Point mutations in a minibinder against a HEAT repeat domain-containing protein

The target is a HEAT repeat domain-containing protein from Candidatus Micrarchaeota, possibly one domain of a longer chain. HEAT repeats are pairs of helices that stack side by side.

Target sequence: MARYKPKSYATTPCQPGSEFIFKMPDGREVGKARSVADFVRIVKIAPLSSALYHANGEHFSPWLEMMGEKELAEKVRGMRGNDESVRKRIVQAL

The binder is a minibinder of 89 residues.

Starting design: QTIKELLKILYDLHEEIEENLDEDSENYDDYEFMYDVTKDSIKDFEEIYSKASYSDFFSSDSDSEELFKELMESYIEEVKSYIEKIKNQ

Computed backbone of the complex, before any changes:
């Protein structure tokens, strides 16, 4: 039984233009992460369809690697699905 | 709906989740997860509201408060849906 355990995350902003843009499948922006801390905050509250779109596209892992979070990137790699259990698994892994 | 009213709804949902925290229940792990996540989410929403820092969350400045309200409304509906799912297990 995996549990959510809040952590402290890096607040160092990325270079301008390298932000993670949370999008709905239709392309509408629902959030913008400038740091790993921003990313973790937004992934918890973004609409489920946005989280699934990005998870199923494997968008999280490459961005986390770019931000220097190789362990987090590996933890969330391959987390795909069609319901809230995927979001829960990602949040618990972070 | 105002952001203050939406925060009140989230506090009430958080209280409902807390009332269902029972270590002996079969649904304790689900309620504990939601309790911890909503606690953090409310703290984040409160900070953004108190600083009126809505534009930090989005690319556009001009619609950011309305987009933030829509995000909160979506989140509230997802929390309600999750509680219902736990109750029907």
């Amino acid at each position: 039984m995996a549990r959510y355990k809040p952590k402290s995350y890096a607040t160092t902003p990325c270079q301008p233009g390298s932000e993670f843009i949370f999008k709905m499948p239709d392309g509408r922006e629902v959030g913008k992460a400038r740091s790993v801390a921003d990313f973790v905050r937004i992934v918890k509250i973004a609409p489920l369809s946005s989280a699934l779109y990005h998870a199923n596209g494997e968008h999280f892992s490459p961005w986390l690697e770019m931000m220097g979070e190789k362990e987090l990137a590996e933890k969330v790699r391959g987390m795909r699905g069609n319901d809230e259990s995927v979001r829960k698994r990602i949040v618990q892994a972070l | 709906q105002t952001i203050k009213e939406l925060l009140k709804i989230l506090y009430d949902l958080h209280e409902e989740i807390e009332e269902n925290l029972d270590e002996d229940s079969e649904n304790y792990d689900d309620y504990e997860f939601m309790y911890d996540v909503t606690k953090d989410s409310i703290k984040d929403f409160e900070e953004i509201y108190s600083k009126a820092s809505y534009s930090d969350f989005f690319s556009s400045d001009s619609d950011s408060e309305e987009l933030f309200k829509e995000l909160m409304e979506s989140y509230i509906e997802e929390v309600k849906s999750y509680i219902e799912k736990i109750k029907n297990q």

The site on the target combines three surfaces. A helix presents Arg41, Ile42, Lys44, Ile45 and Leu48; a second helical region presents Glu84, Arg87, Lys88, Val91 and Gln92; strand and loop residues from Arg28 to Arg34 form an edge. The binder meets them with helix 2, helix 3 and the loop between. In the starting design, Asp40 of helix 2 pairs with target Lys44, Phe57 and Phe58 of the loop cover Ile42 and Val30, and Glu78 of helix 3 pairs with target Arg87. All structures here are modelled, and each effect on binding is a computed judgement, drawn from how a structure prediction model rates the interface; nothing is measured, and whether any design binds is unknown. Each design is compared with the reference, the best design so far.

The first design carries K85L, in helix 3 of the binder. It is a much poorer predicted binder, and the reference stays. Lys85 lies against target Glu84 and forms a salt bridge with it, whereas Leu85 makes no steady contact with the target. The likely reason is the lost charge pairing, which an uncharged side chain cannot replace.

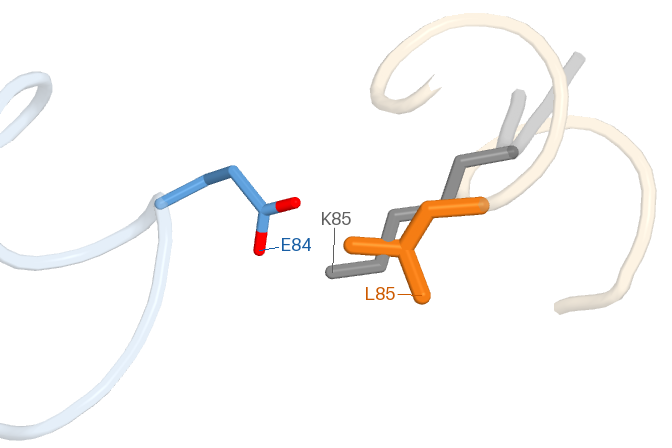
Close-up of K85L, with the old side chain in gray, the new one in orange and target Glu84 in blue. Each close-up shows one of several predicted models, with close polar atoms joined by dashes; a bond that most other predictions lack is treated as absent in the text.

The next design combines D56A + F58W, both in the binder's loop. It is computed to be unfavorable, and the reference is kept. The backbone of residue 56 loses its hydrogen bond to target Arg34, and Trp58 rests on Val30 alone, where Phe58 also covers Gly31. New salt bridges from binder Glu70 to target Arg28 and from Lys85 to Asp83 do not offset this. Tryptophan's bulk may suit this edge less well, but the two mutations are not separated.

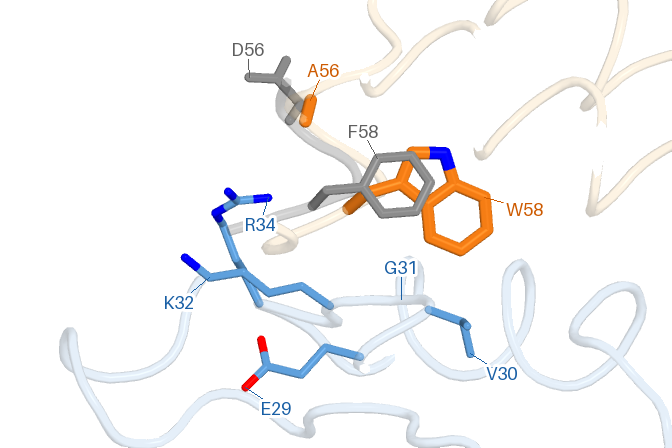
Close-up of D56A and F58W beside target residues Glu29, Val30, Gly31, Lys32 and Arg34.

Four mutations come together in D40F + D44Y + Y75M + E78F, two in helix 2 and two in helix 3. The calculation strongly disfavors the design, which is not carried forward. In the reference, Asp40 pairs with target Lys44 and hydrogen-bonds to Tyr4, Asp44 lies on Arg41, Tyr75 covers Ile45, and Glu78 pairs with Arg87. The model no longer places the mutant reliably, so its new contacts cannot be read. Removing three acids opposite a basic surface is a plausible cause, though no single mutation can be blamed.

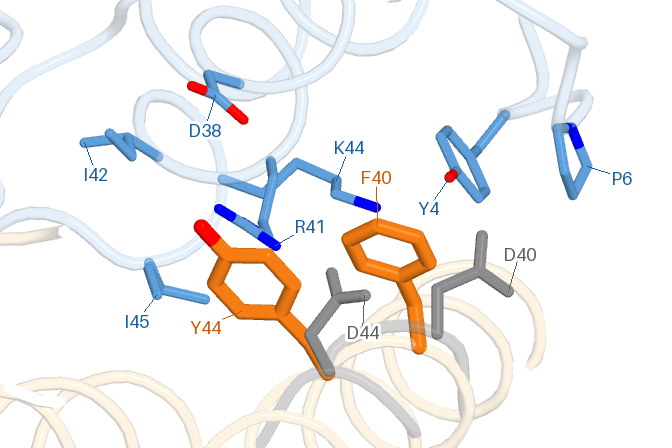
Close-up of D40F and D44Y, laid onto the earlier design's pose, near target residues Tyr4, Lys44, Arg41 and Ile45.

In D29T + S74Y, the first mutation is near the start of helix 2 and the second in helix 3. The pair is predicted to impair binding, and the reference is unchanged. Neither Asp29 nor Thr29 holds a steady contact. Tyr74 covers target Pro47, which Ser74 only grazes, while binder Lys85 no longer lies against Glu84. The added aromatic contact evidently does not pay for the whole change, and the contacts do not say which mutation costs more.

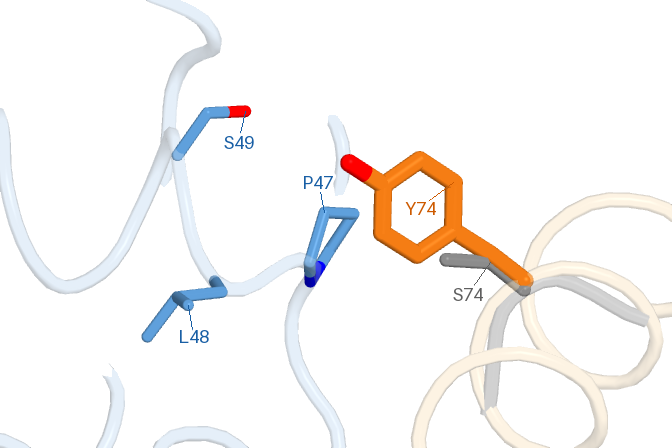
Close-up of S74Y beside target residues Pro47, Leu48 and Ser49.

F33Y is a single mutation in helix 2, facing the target's second helical region. It is a better predicted binder and becomes the reference. Phe33 lies on Lys88, Val91 and Gln92; Tyr33 keeps the first two and gives up Gln92. Tyrosine retains the aromatic ring and adds a polar hydroxyl, which may suit this mixed surface, although the listed contacts show no new bond that would account for the gain.

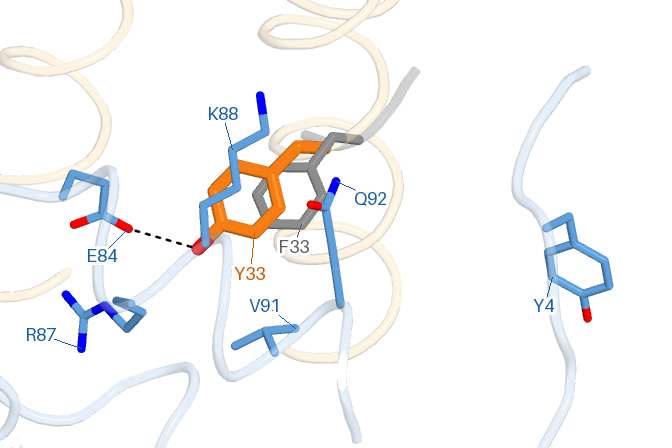
Close-up of F33Y among target residues Glu84, Arg87, Lys88, Val91 and Gln92.

The following design makes four changes, Y35F + V37L + F57L + Y75F, across helix 2, the loop and helix 3. It is favored by the calculation and is carried forward. Position 35 has no steady contact before or after. Leu37 settles on target Lys44, which Val37 only grazes, and Phe75 stays on Ile45. Leu57 keeps its backbone hydrogen bond with Lys32 and its contact with Ile42, but leaves Arg41 and Ile45. Tyr33 gains contact with Glu84 and a side-chain hydrogen bond to the backbone of Lys88. Better accommodated nonpolar side chains may contribute, but the gain belongs to the group.

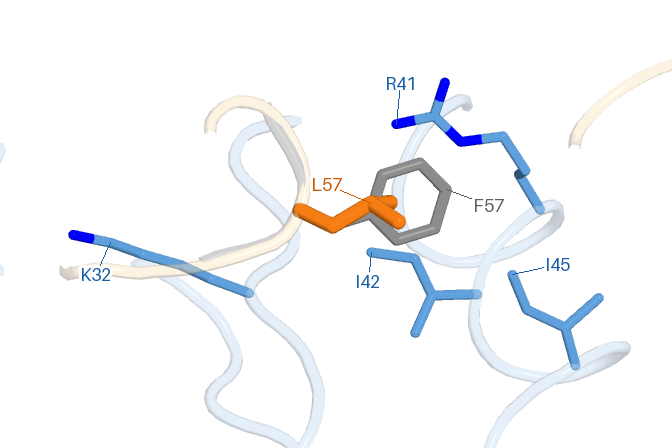
Close-up of F57L beside target residues Lys32, Arg41, Ile42 and Ile45.

D40P + F58M changes helix 2 and the loop. The design is a far poorer predicted binder, so the reference stands. Pro40 cannot form the salt bridge that Asp40 makes with target Lys44. Met58 still covers Val30 and Gly31, but the backbone hydrogen bonds of the loop are rearranged, and Tyr33 loses its bond to the backbone of Lys88. Proline commonly disrupts helices, which offers a reasonable explanation without clearing F58M.

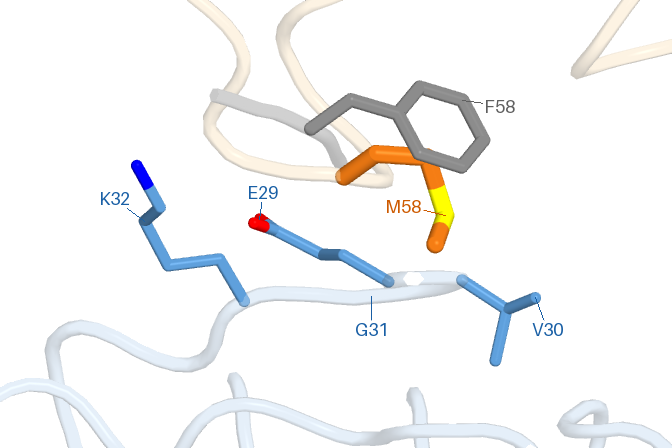
Close-up of F58M beside target residues Glu29, Val30, Gly31 and Lys32.

With L37R + S74Y, in helices 2 and 3, the calculation finds essentially no change, and the reference is retained. Arg37 exchanges Leu37's contact with target Lys44 for a salt bridge with Glu84 and a side-chain hydrogen bond to the backbone of Lys44, but it also sits near the like-charged Arg87. Tyr74 covers Met24 and Pro47 and bonds to Arg28, while Tyr33 loses its bond to the backbone of Lys88. Gains and losses may roughly cancel.

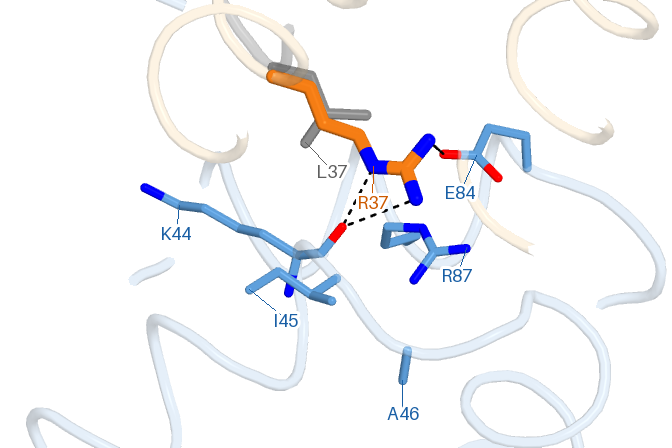
Close-up of L37R among target residues Lys44, Ile45, Ala46, Glu84 and Arg87.

Y82E replaces an aromatic residue of helix 3 with an acid. The design is computed to be highly unfavorable and is not adopted. In the reference, Tyr82 lies against target Glu84. The mutant has no reliable modelled pose, so its contacts stay unknown; an acid facing Glu84 would be expected to meet repulsion.

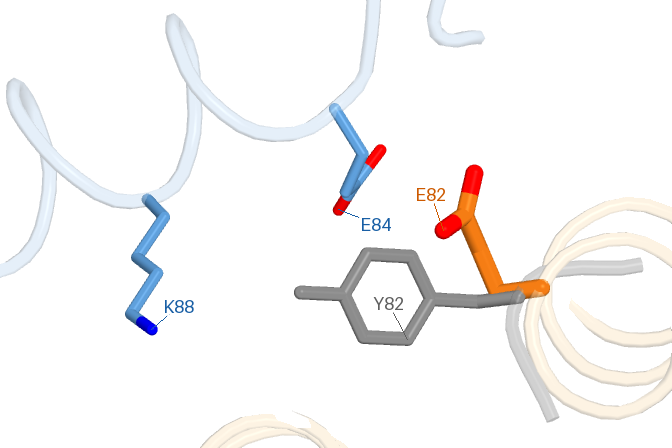
Close-up of Y82E beside target residues Glu84 and Lys88.

E32R + S59L + Y82R + K85V touches helix 2, the loop and helix 3. It is predicted to impair binding severely, leaving the reference in place. Glu32 pairs with target Arg3, but Arg32 faces it with like charge. Leu59 contacts Ile21, Glu29 and Lys32 yet loses both hydrogen bonds that Ser59 makes to Glu29. Arg82 approaches Lys88, and Val85 loses the salt bridge with Asp83. Poorer charge matching is the simplest reading of the combined result.

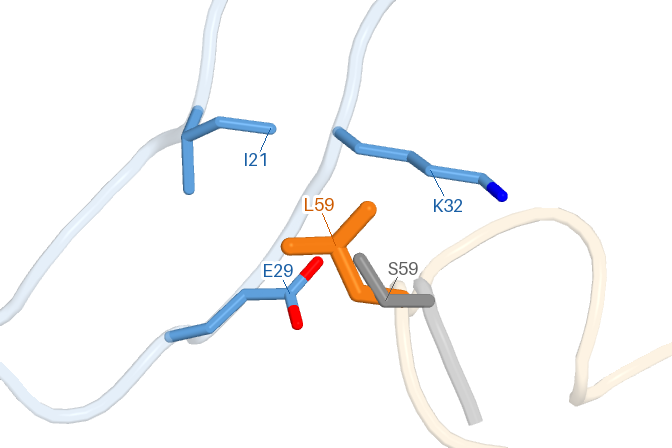
Close-up of S59L beside target residues Ile21, Glu29 and Lys32.

Another group, E32I + Y33H + F45Y + F75M, alters three positions in helix 2 and one in helix 3. It is strongly disfavored by the calculation, and the reference remains. The original residues supply a salt bridge to target Arg3 (Glu32), hydrogen bonds to Glu84 and the backbone of Lys88 (Tyr33), and nonpolar cover for Ile45 (Phe45 and Phe75). No dependable pose shows what replaces them. Losing the charge of Glu32 may matter, but the group cannot be untangled.

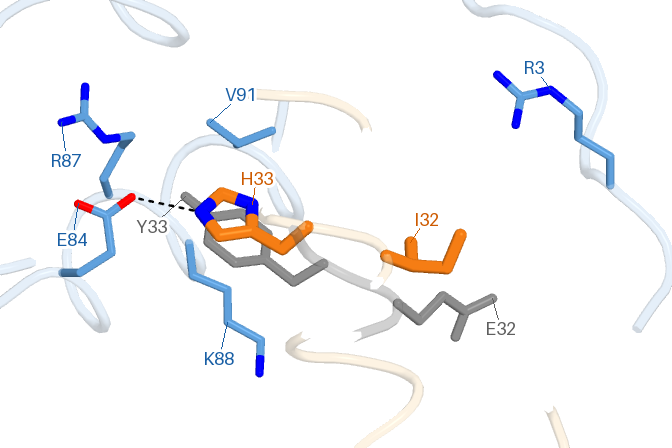
Close-up of E32I and Y33H near target residues Arg3, Glu84, Arg87, Lys88 and Val91.

K39I + D40E concerns neighbors in helix 2. It is a poorer predicted binder, and the reference is kept. Residue 39 has no steady contact in either version, and Glu40 preserves the salt bridge of Asp40 with target Lys44. The contacts therefore leave the loss unexplained.

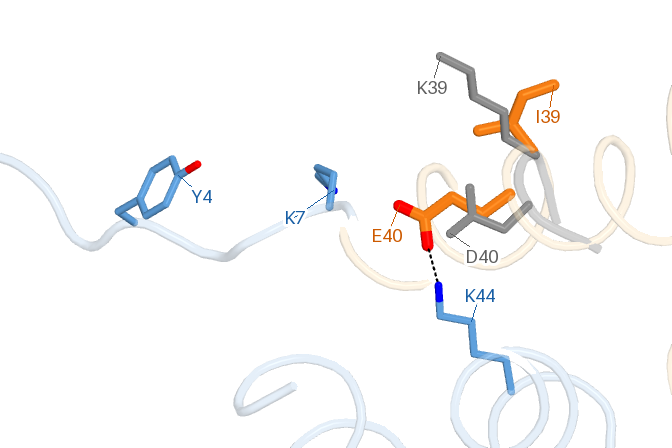
Close-up of K39I and D40E near target residues Tyr4, Lys7 and Lys44.

K39G + E78D pairs a change in helix 2 with a shortened acid in helix 3. The design is computed to be favorable and becomes the reference. Residue 39 again touches nothing steadily. Asp78 keeps the salt bridge with target Arg87, the side-chain hydrogen bond to the backbone of Leu48 and contact with Leu48. It gives up Pro47, which Ser74 now covers, and no longer sits close to the like-charged Glu84. Reduced repulsion may help, although the share due to K39G is unknown.

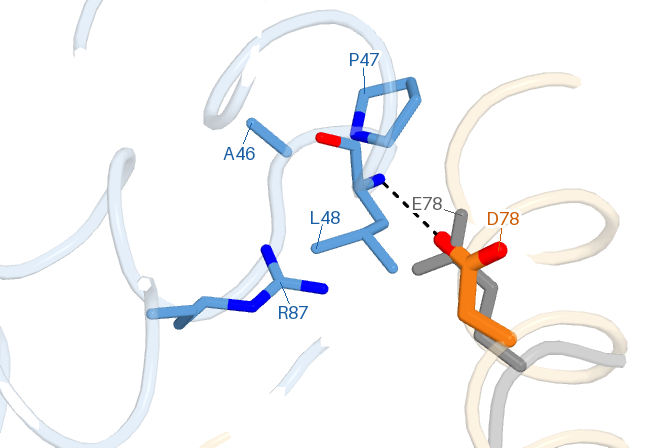
Close-up of E78D beside target residues Ala46, Pro47, Leu48 and Arg87.

In Y33F + F58S + E70L + F75Y, the changes span helix 2, the loop and helix 3. The result is a much poorer predicted binder, and the reference stays. Phe33 covers target Lys88 and Val91 but loses Tyr33's hydrogen bond to Glu84. Ser58 only grazes the strand edge, without Phe58's cover of Val30 and Gly31 or its backbone bond to Arg34. Leu70 makes no steady contact, while Tyr75 still covers Ile45. Lost nonpolar cover at position 58 is one likely contributor among several.

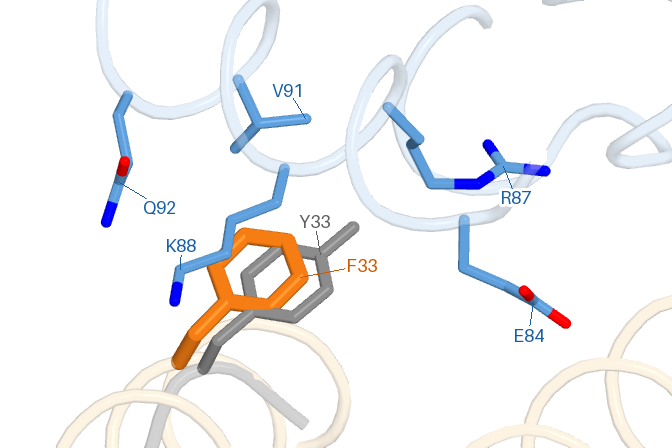
Close-up of Y33F among target residues Glu84, Arg87, Lys88, Val91 and Gln92.

S41A + L57S affects helix 2 and the loop. It is disfavored by the calculation, so the reference is unchanged. Ala41 grazes target Ile45 just as Ser41 does. Ser57, however, loses the backbone hydrogen bond with Lys32 and the firm contact of Leu57 with Ile42; nearby, residues 58 and 59 lose backbone bonds to Arg34 and Glu29. A small polar side chain probably covers Ile42 too weakly.

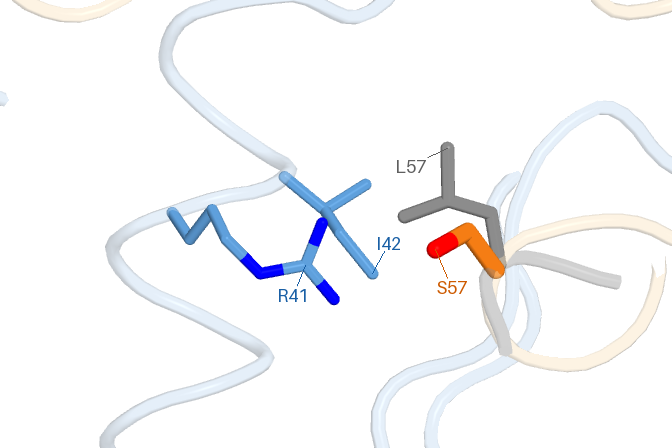
Close-up of L57S beside target residues Arg41 and Ile42.

Y33R + L71P changes helix 2 and helix 3. The pair is predicted to impair binding greatly and is set aside. Tyr33 bonds to target Glu84 and lies on Lys88, while Leu71 covers Ile45, Ala46 and Pro47. The mutant lacks a trustworthy pose. Proline within helix 3 may disturb the helix, but Y33R changes at the same time.

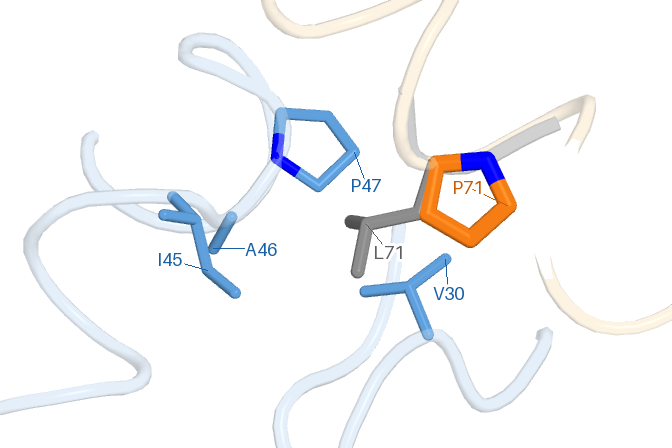
Close-up of L71P, laid onto the earlier design's pose, near target residues Val30, Ile45, Ala46 and Pro47.

Y82E appears again, now on a reference that includes K39G and E78D. This time the calculation sees practically no difference, and the reference is retained. Glu82 still lies against target Glu84 despite the like charge. Binder Glu32 gains a salt bridge with Arg3, while Met34 leaves Glu84 and Lys85 loses its salt bridge with Asp83. The new pairing may balance the losses; the effect of Y82E evidently depends on its background.

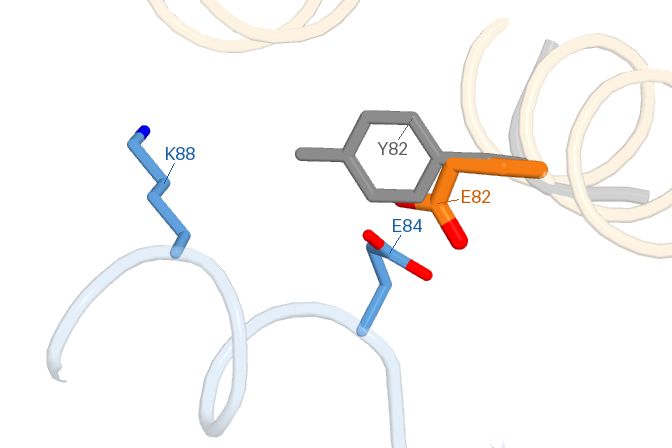
Close-up of Y82E, in the later background, beside target residues Glu84 and Lys88.

S41A + E84N alters helix 2 and helix 3. The design is predicted to bind about as well as the reference, which is not replaced. Ala41 and Ser41 both only graze target Ile45, and position 84 has no steady contact in either form. Little change at the interface fits the little change in outcome.

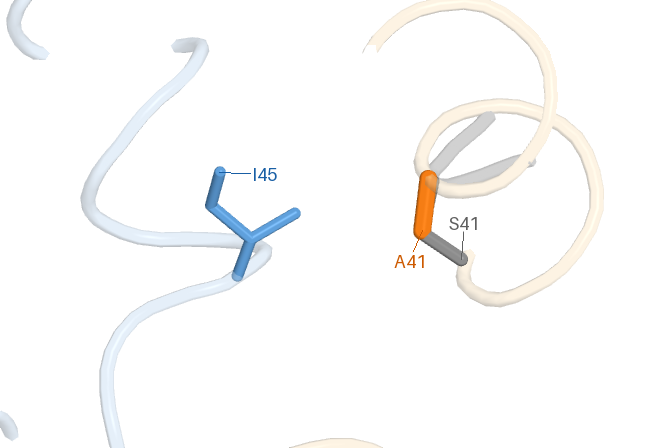
Close-up of S41A beside target Ile45.

The overall best design is thus the reference established by K39G + E78D, which also carries F33Y and Y35F + V37L + F57L + Y75F. It is a far better predicted binder than the starting design.

Final design: QTIKELLKILYDLHEEIEENLDEDSENYDDYEYMFDLTGDSIKDFEEIYSKASYSDLFSSDSDSEELFKELMESFIEDVKSYIEKIKNQ

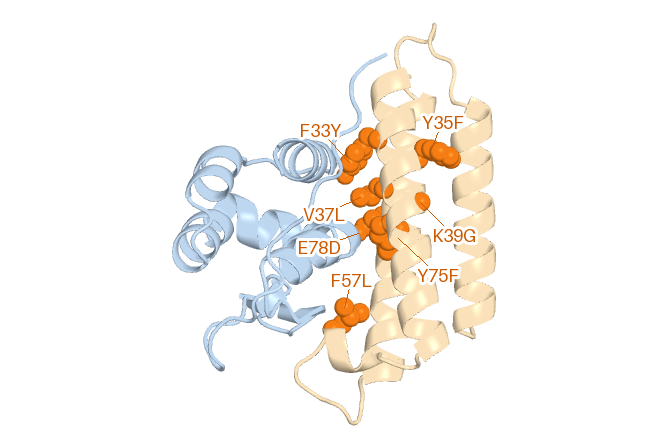
The whole final complex, with the target in pale blue, the binder in pale orange and the side chains that differ from the start as orange spheres.

The predictions favor a binder that matches charge around a nonpolar center. Acids at positions 40 and 78 suit target Lys44 and Arg87; aspartate is the favored form at both, though the evidence comes from combined mutations. Position 33 favors tyrosine over phenylalanine, the one clear single comparison there. Position 85 favors lysine near Glu84 and Asp83, although its salt bridge can disappear without a net loss. Leucine at 57 and 71 and phenylalanine at 45, 58 and 75 cover the nonpolar patches around Ile42, Ile45 and Val30, and Ser59 holds Glu29 by hydrogen bonds. Position 37 tolerates leucine or arginine, at least alongside S74Y. The designs to avoid, as far as the calculation can tell, are those that remove the acids facing the basic surface, shrink the loop's nonpolar side chains to serine, or put proline in the interface helices. Position 82 carries a milder warning, since glutamate is harmful in one background and neutral in another.